A binder for this GrpB family protein from Eubacteriales faces a chemically mixed site. Its helices present aromatic and aliphatic side chains among charged ones, so a partner has to cover greasy surface without stranding a charge. All structures and binding outcomes here come from computation, not measurement.

Target sequence: MDSVAWNNYINFRDYLNTFTDKAKLYDSHKQKLALQFEDNRKIYTQRKQELINILLEEARLWRINT

Starting minibinder: DDEILSFFYFDVKSDYIEDFLLDLFRNFTRYSGKKKVSDEILRKVYEKIDKEELEKAVKEGDDKKLKELAREYFKIFKEVLKNN

Modelled complex:
Amino acid sequence: MDSVAWNNYINFRDYLNTFTDKAKLYDSHKQKLALQFEDNRKIYTQRKQELINILLEEARLWRINT
Amino acid sequence: DDEILSFFYFDVKSDYIEDFLLDLFRNFTRYSGKKKVSDEILRKVYEKIDKEELEKAVKEGDDKKLKELAREYFKIFKEVLKNN
């Protein structure tokens, strides 16, 4: 029912906790978004969505292969 | 209450529910003062959330609604902690 989102969250969290370079990439983007003026925020929000989607897919594949 | 709102310092549209949960649960852990909150406790909070309401707010990028929901979910977390 809602297990897919929970499992995706778990894989996402565990991936970031396991790979420091991925966690730094994720955290760096969030910091940049927090500092952006409104005019630039659209671009960084779109890039954040792209990054999060990539990290979610990497986390799913990582869990499958381990 | 200020603790509840600390993780919503940015305007976020079309966020993924998994990213929202990561931020939310990191803030739960910070509030608890512990190194980690067990997945059993976090799952109990997740099971009490109206997922359809959350999914709609995330999909629409409704930052105001997401902040309201986070406040409600934090109250659920406090209750789950008291019962465990």
């Amino acid at each position: 029912m809602d297990s897919v989102a929970w499992n995706n969250y778990i894989n996402f969290r565990d991936y970031l906790n396991t790979f420091t370079d991925k966690a730094k990439l994720y955290d760096s983007h969030k910091q940049k978004l927090a500092l952006q003026f409104e005019d630039n925020r659209k671009i960084y929000t779109q890039r954040k969505q792209e990054l999060i989607n990539i990290l979610l897919e990497e986390a799913r594949l990582w869990r499958i292969n381990t | 209450d200020d603790e509840i709102l600390s993780f919503f310092y940015f305007d976020v549209k079309s966020d993924y529910i998994e990213d929202f949960l990561l931020d939310l649960f990191r803030n739960f852990t910070r509030y608890s003062g512990k190194k980690k909150v067990s997945d059993e406790i976090l799952r109990k909070v997740y099971e009490k959330i109206d997922k359809e309401e959350l999914e709609k707010a995330v999909k629409e990028g409704d930052d105001k609604k997401l902040k309201e929901l986070a406040r409600e979910y934090f109250k659920i977390f406090k209750e789950v902690l008291k019962n465990n």

Each trial mutates the best design so far, called the parent. Mutations always refer to the binder, and target residues are identified as such. When mutations arrive together, their separate roles can only be inferred.

## Trial 1: positions 25, 46 and 51

The F25V+Y46D+K51Y change is predicted to hurt binding severely. In helix 2, Val25 loses the contact Phe25 made with target Trp6. Asp46 in helix 3 gives up a backbone hydrogen bond to target Asp2, and Tyr51 in helix 4 loses a salt bridge to the same residue. Less aromatic cover and lost charge pairing may both contribute.

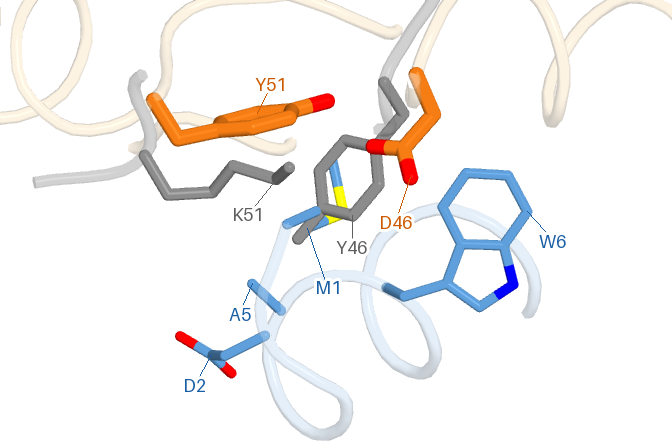
Y46D and K51Y near target Met1, Asp2 and Trp6, with old side chains gray, new ones orange and target residues blue. The close-ups each come from a single predicted structure, whose polar contacts are dashed; the description keeps to bonds found in a majority of the models.

## Trial 2: positions 11, 22 and 43

Basically, D11W+L22I+R43K leaves predicted binding where it was, and the parent stays. Ile22 meets target Tyr9, Phe12, Arg13 and Tyr26 just as leucine did, and Lys43 replaces arginine against target Trp6. Both swaps conserve the chemistry, while Trp11 only grazes target Arg41.

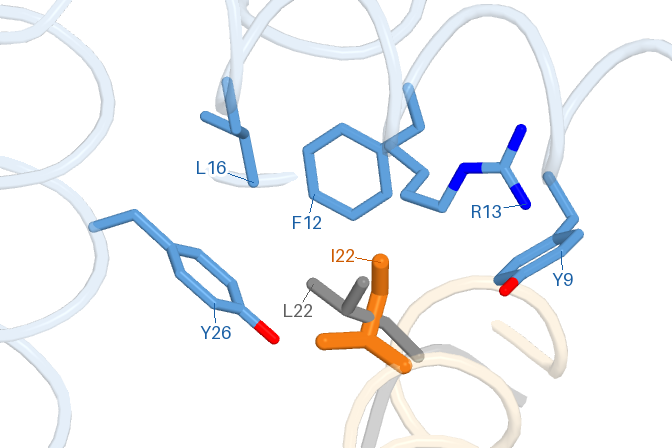
L22I beside target Tyr9, Phe12, Arg13 and Tyr26.

## Trial 3: positions 18, 21 and 25

For E18A+L21K+F25Y, predicted affinity falls far below the parent's. All three original helix 2 residues touch target Tyr9, and Glu18 also hydrogen-bonds to target Asn8. The variant cannot be placed reliably, so its contacts are unknown. Putting a charged lysine against that ring is one plausible cost.

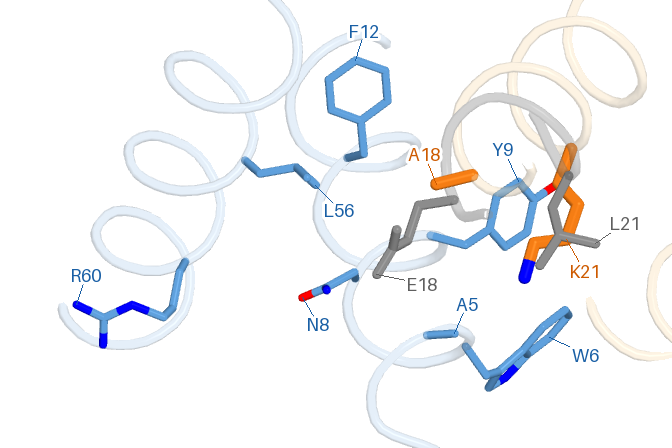
E18A and L21K near target Asn8, Tyr9 and Leu56.

## Trial 4: positions 23, 26 and 46

The D23E+R26Y+Y46H change is predicted to help binding, and it makes a new parent. Glu23, a carbon longer than aspartate, keeps its links to target Tyr26 and Lys30 and adds a salt bridge to target Lys48. Binder position 26 trades a salt bridge with target Asp27 for a ring lying against target Phe12, Arg13, Leu16 and Asn17. His46 stays on target Trp6 but lets go of Asp2. Longer reach and better hydrophobic cover are both reasonable explanations.

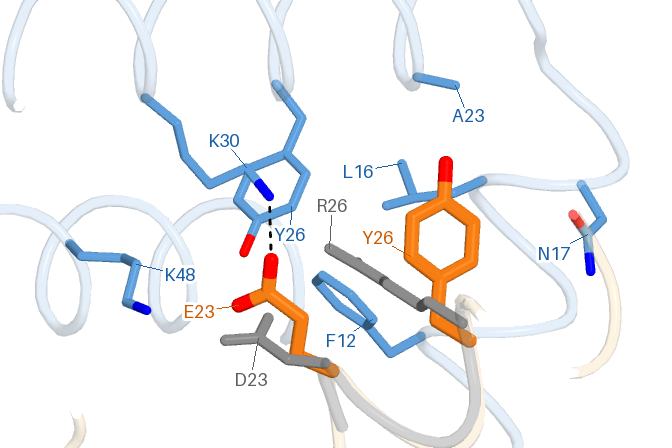
R26Y and D23E near target Phe12, Leu16, Lys30 and Lys48, with the old binder laid onto the new pose.

## Trial 5: positions 10 and 42

F10L+L42M pushes predicted binding upward, and both mutations are carried forward. In helix 1, Phe10 only brushed target Lys30. Leu10 settles against target Lys30, Gln31 and Ala34, with backbone hydrogen bonds to target Tyr44 and Lys48, perhaps because a smaller side chain lets the chain approach. Flexible Met42 in helix 3 adds target Tyr9 to its contacts with Trp6 and Arg13.

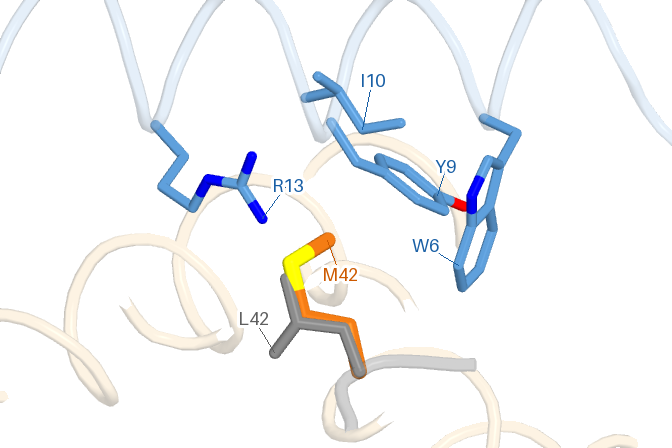
L42M beside target Trp6, Tyr9 and Arg13.

## Trial 6: positions 36, 42 and 60

With K36I+M42L+E60S, predicted affinity is about level with the parent, which is kept. Binder positions 36 and 60 make no lasting target contact before or after. Restoring Leu42 drops the contact with target Tyr9 at little apparent cost, hinting that Leu10 matters more to the previous gain.

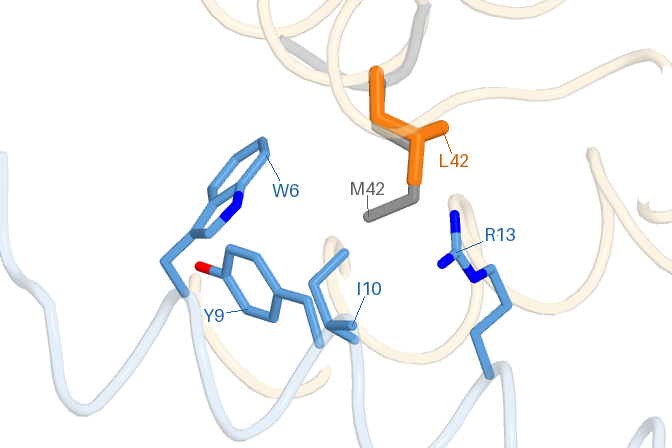
M42L beside target Trp6, Tyr9 and Arg13.

## Trial 7: positions 14, 26 and 37

The S14G+Y26F+V37M change is predicted to hurt binding. Phe26 still covers target Phe12 and Leu16, Met37 keeps the loop's backbone hydrogen bond to target Arg13, and Gly14 gains one to target Arg41. These contacts do not explain the decline, although binder Leu10 does lose its backbone bond to target Lys48.

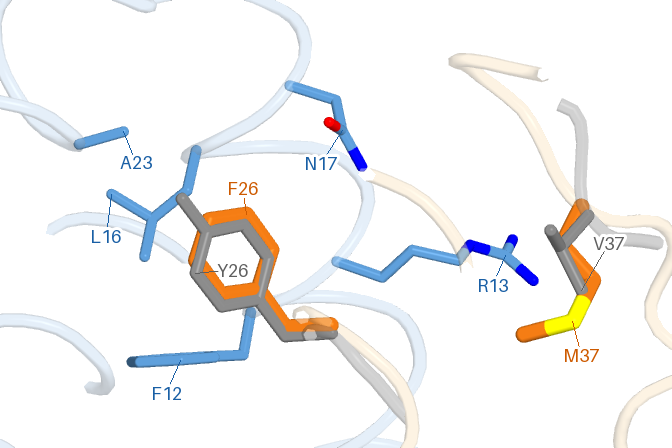
Y26F and V37M near target Phe12, Arg13, Leu16 and Asn17.

## Trial 8: positions 23, 26 and 30

Basically, E23D+Y26V+R30N pushes predicted binding sharply downward. Asp23 keeps its salt bridges but no longer lies against target Lys48 and Ile52. Val26 offers target Phe12 and Leu16 less surface than a ring, and Asn30 gives up the salt bridge to target Asp27. Binder Leu10 also loses its backbone bonds, so shortening these helix 2 side chains may shift the wider fit.

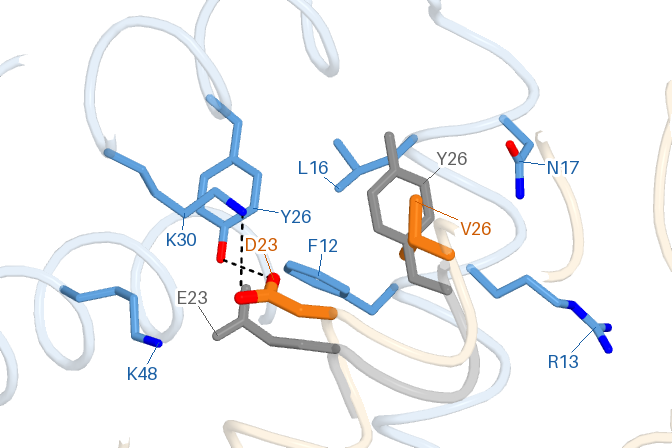
E23D and Y26V near target Phe12, Leu16, Lys30 and Lys48.

## Trial 9: positions 21 and 23

For L21Q+E23K, predicted affinity shows a steep decline from the parent. No dependable binding arrangement emerges. In the parent, Leu21 rests on target Tyr9 and Glu23 pairs with target Lys30 and Lys48, so the mutations probably weaken a greasy contact and turn attraction into repulsion.

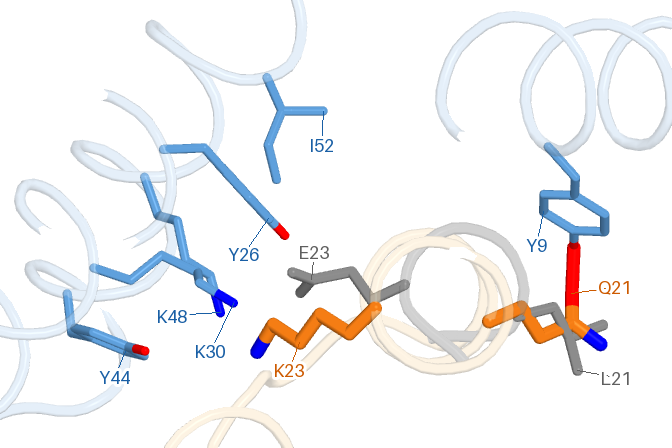
E23K and L21Q near target Tyr9, Lys30 and Lys48.

## Trial 10: positions 18, 43 and 63

The E18F+R43E+D63P change is predicted to hurt binding badly, and the variant's placement is too uncertain to read. The mutations remove Glu18 from near target Asp2, Arg43 from against target Trp6, and Asp63 from a salt bridge with target Arg41. Proline may also distort helix 5.

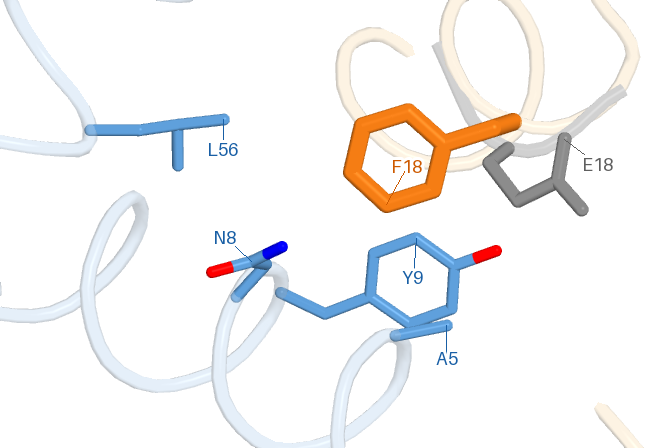
E18F near target Ala5, Asn8, Tyr9 and Leu56.

## Trial 11: positions 16, 18 and 32

Y16N+E18Q+S32A pushes predicted binding upward, and this variant becomes the parent. In the loop, Asn16 keeps only a trace of tyrosine's contact with target Gln49. Gln18 lightly meets target Ala5 and Tyr9, without glutamate's negative charge near target Asp2. Position 32 stays off the interface, though alanine generally suits a helix. The gain may come from relieving repulsion or steadying helix 2.

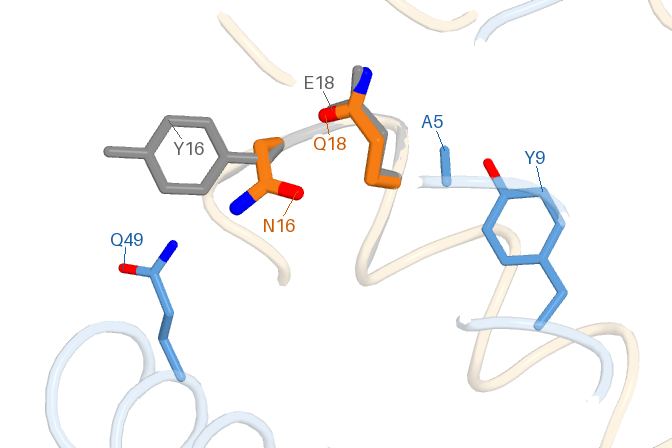
E18Q and Y16N near target Ala5, Tyr9 and Gln49.

## Trial 12: positions 14 and 34

With S14P+K34R, predicted affinity drops far below the parent's. Arg34 touches target Asn17 as lysine did, and loop position 14 makes only slight contact either way. However, binder Lys13 and Asp15 lose their hydrogen bonds to target Lys48 and Thr45. Proline restricts the backbone and may bend the loop out of position.

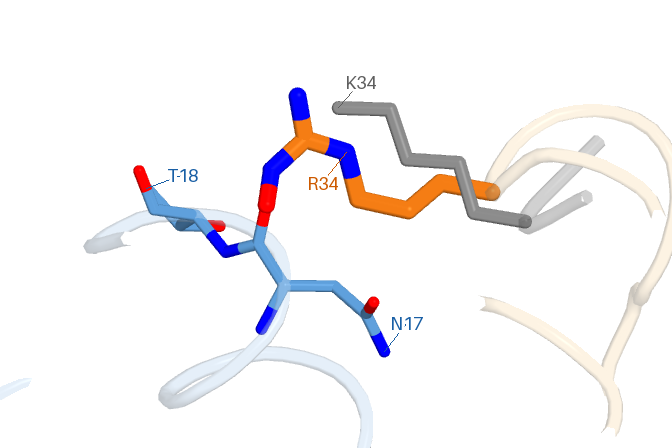
K34R beside target Asn17 and Thr18.

## Trial 13: positions 23 and 25

The E23R+F25N change is predicted to hurt binding greatly. Arg23 forfeits glutamate's salt bridges and its hydrogen bond to target Tyr26, and brings a positive charge close to target Lys48. Small, polar Asn25 hardly reaches target Tyr9, which phenylalanine covered. As in trial 9, charge reversal and lost hydrophobic contact come together, so either could dominate.

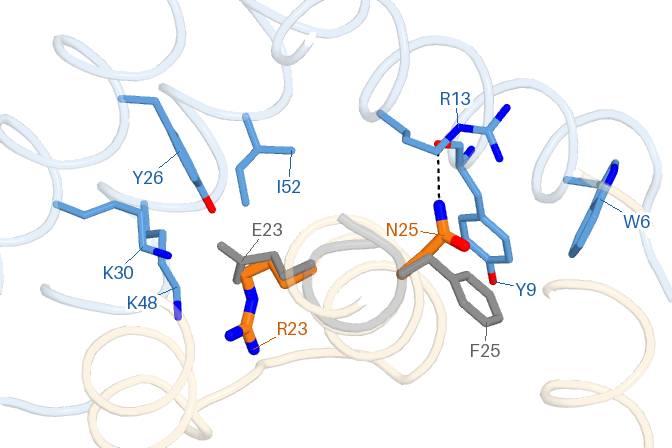
E23R and F25N near target Tyr9, Tyr26, Lys30 and Lys48.

## Trial 14: positions 26 and 37

Basically, Y26V+V37E pushes predicted binding downward. Val26 still reaches target Phe12 but loses Leu16, consistent with being too small for the patch. Glu37 forms no salt bridge with target Arg13, and the loop's backbone bond to that residue disappears. Nearby opposite charges do not always pair.

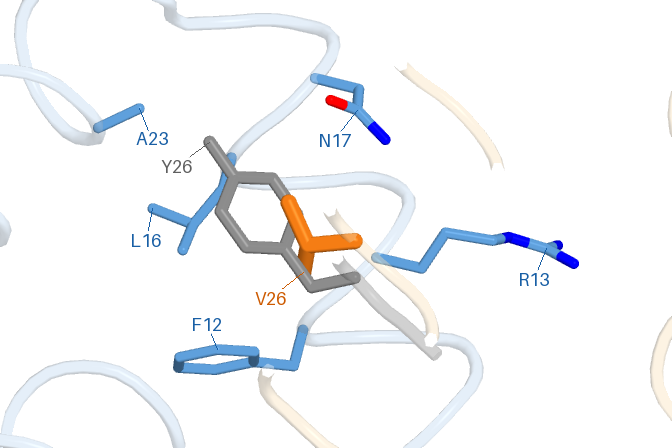
Y26V near target Phe12, Arg13 and Leu16.

## Trial 15: positions 18, 21 and 39

For Q18F+L21T+D39Y, predicted affinity declines from the parent's. Phe18 rests against target Ala5, and Thr21 remains on target Tyr9 with less hydrophobic surface than leucine. In helix 3, Tyr39 keeps aspartate's contact with target Ile10 but loses its salt bridge to Arg13. The added rings apparently cannot offset these losses.

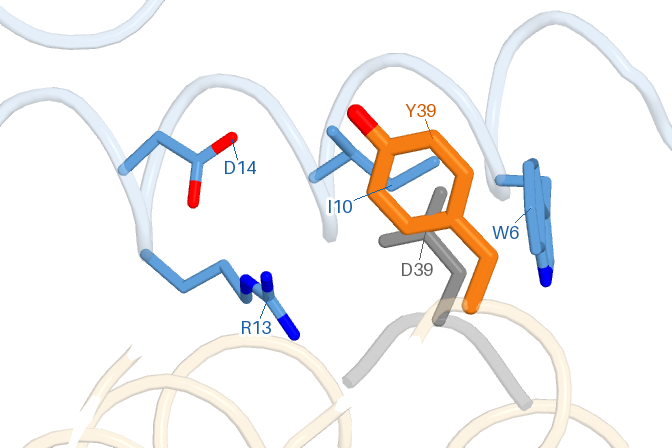
D39Y near target Trp6, Ile10 and Arg13.

## Trial 16: positions 18 and 23

The Q18D+E23D change is predicted to hurt binding. Asp18 hydrogen-bonds to target Tyr9 but restores a negative charge near target Asp2. Asp23 keeps target Tyr26 and Lys30 but loses Lys48. Since aspartate does reach that lysine in trial 8, glutamate's advantage may be a more dependable reach.

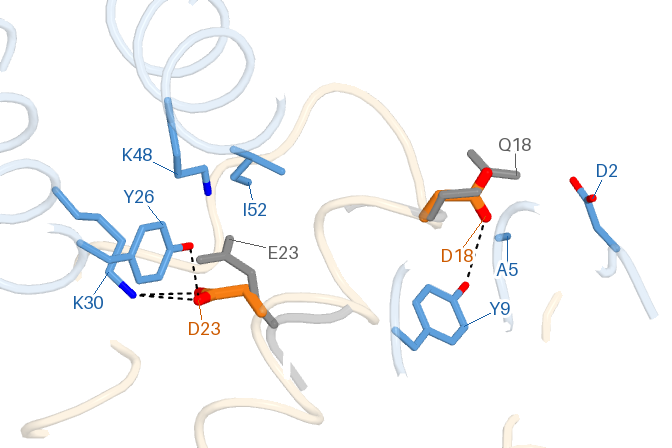
E23D and Q18D near target Asp2, Tyr9, Lys30 and Lys48.

## Trial 17: positions 15, 26 and 29

D15Q+Y26V+T29Q pushes predicted binding far downward. Gln15 loses the loop's hydrogen bond to target Thr45, and Val26 again misses target Leu16. Gln29 stays against target Arg13 and Asn17 but lacks threonine's hydrogen bond to the latter. These polar contacts seem to depend on side-chain length.

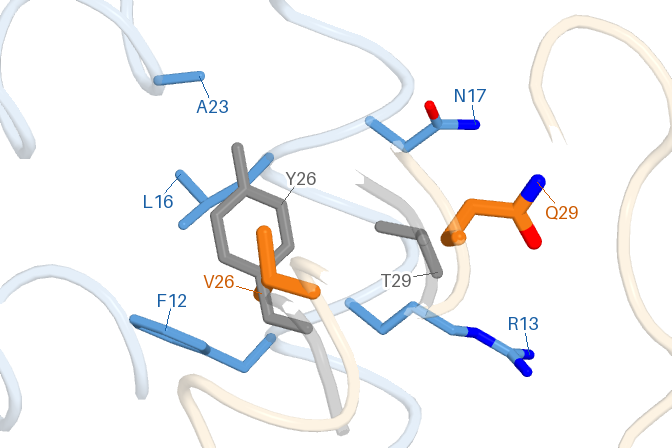
Y26V and T29Q near target Phe12, Arg13, Leu16 and Asn17.

## The final design

The best design is the one from trial 11, which carries F10L+Y16N+E18Q+D23E+R26Y+S32A+L42M+Y46H. It is predicted to bind far better than the start, with a confidently modelled interface.

Final sequence: DDEILSFFYLDVKSDNIQDFLLELFYNFTRYAGKKKVSDEIMRKVHEKIDKEELEKAVKEGDDKKLKELAREYFKIFKEVLKNN

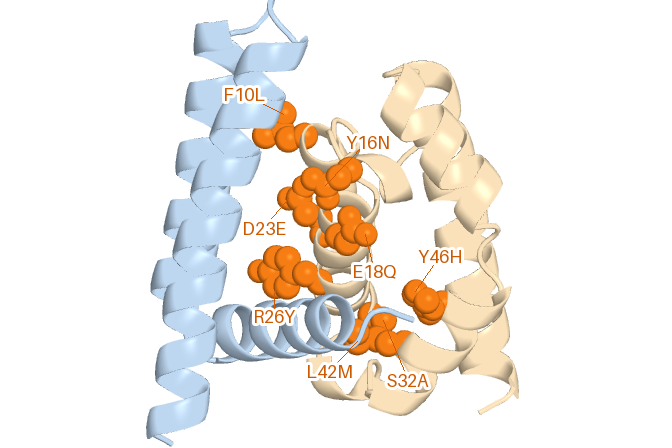
The final complex, with the target pale blue, the binder pale orange and side chains that differ from the start as orange spheres.

## What this target wants

The predictions favor a hydrophobic face on binder helix 2, with Leu21 and Phe25 against target Tyr9, leucine or isoleucine at position 22, and Tyr26 over target Phe12 and Leu16. In helix 3, methionine or leucine at position 42 joins Arg43 and His46 against target Trp6.

Around this core, they favor Glu23 between target Lys30 and Lys48, and neutral Gln18 near target Asp2. Binder Arg30, Asp39 and Asp63 pair with target Asp27, Arg13 and Arg41, respectively. Leu10 and Lys13 supply backbone hydrogen bonds to target Lys48, while the short polar Asp15 and Thr29 bond to target Thr45 and Asn17.

The predictions disfavor a positive charge at binder position 23, an acid at 18, small or polar replacements at 21 and 25, valine at 26, and proline at 14 or 63. Each preference comes from mutations tried in combination, so the overall pattern is firmer than any single assignment.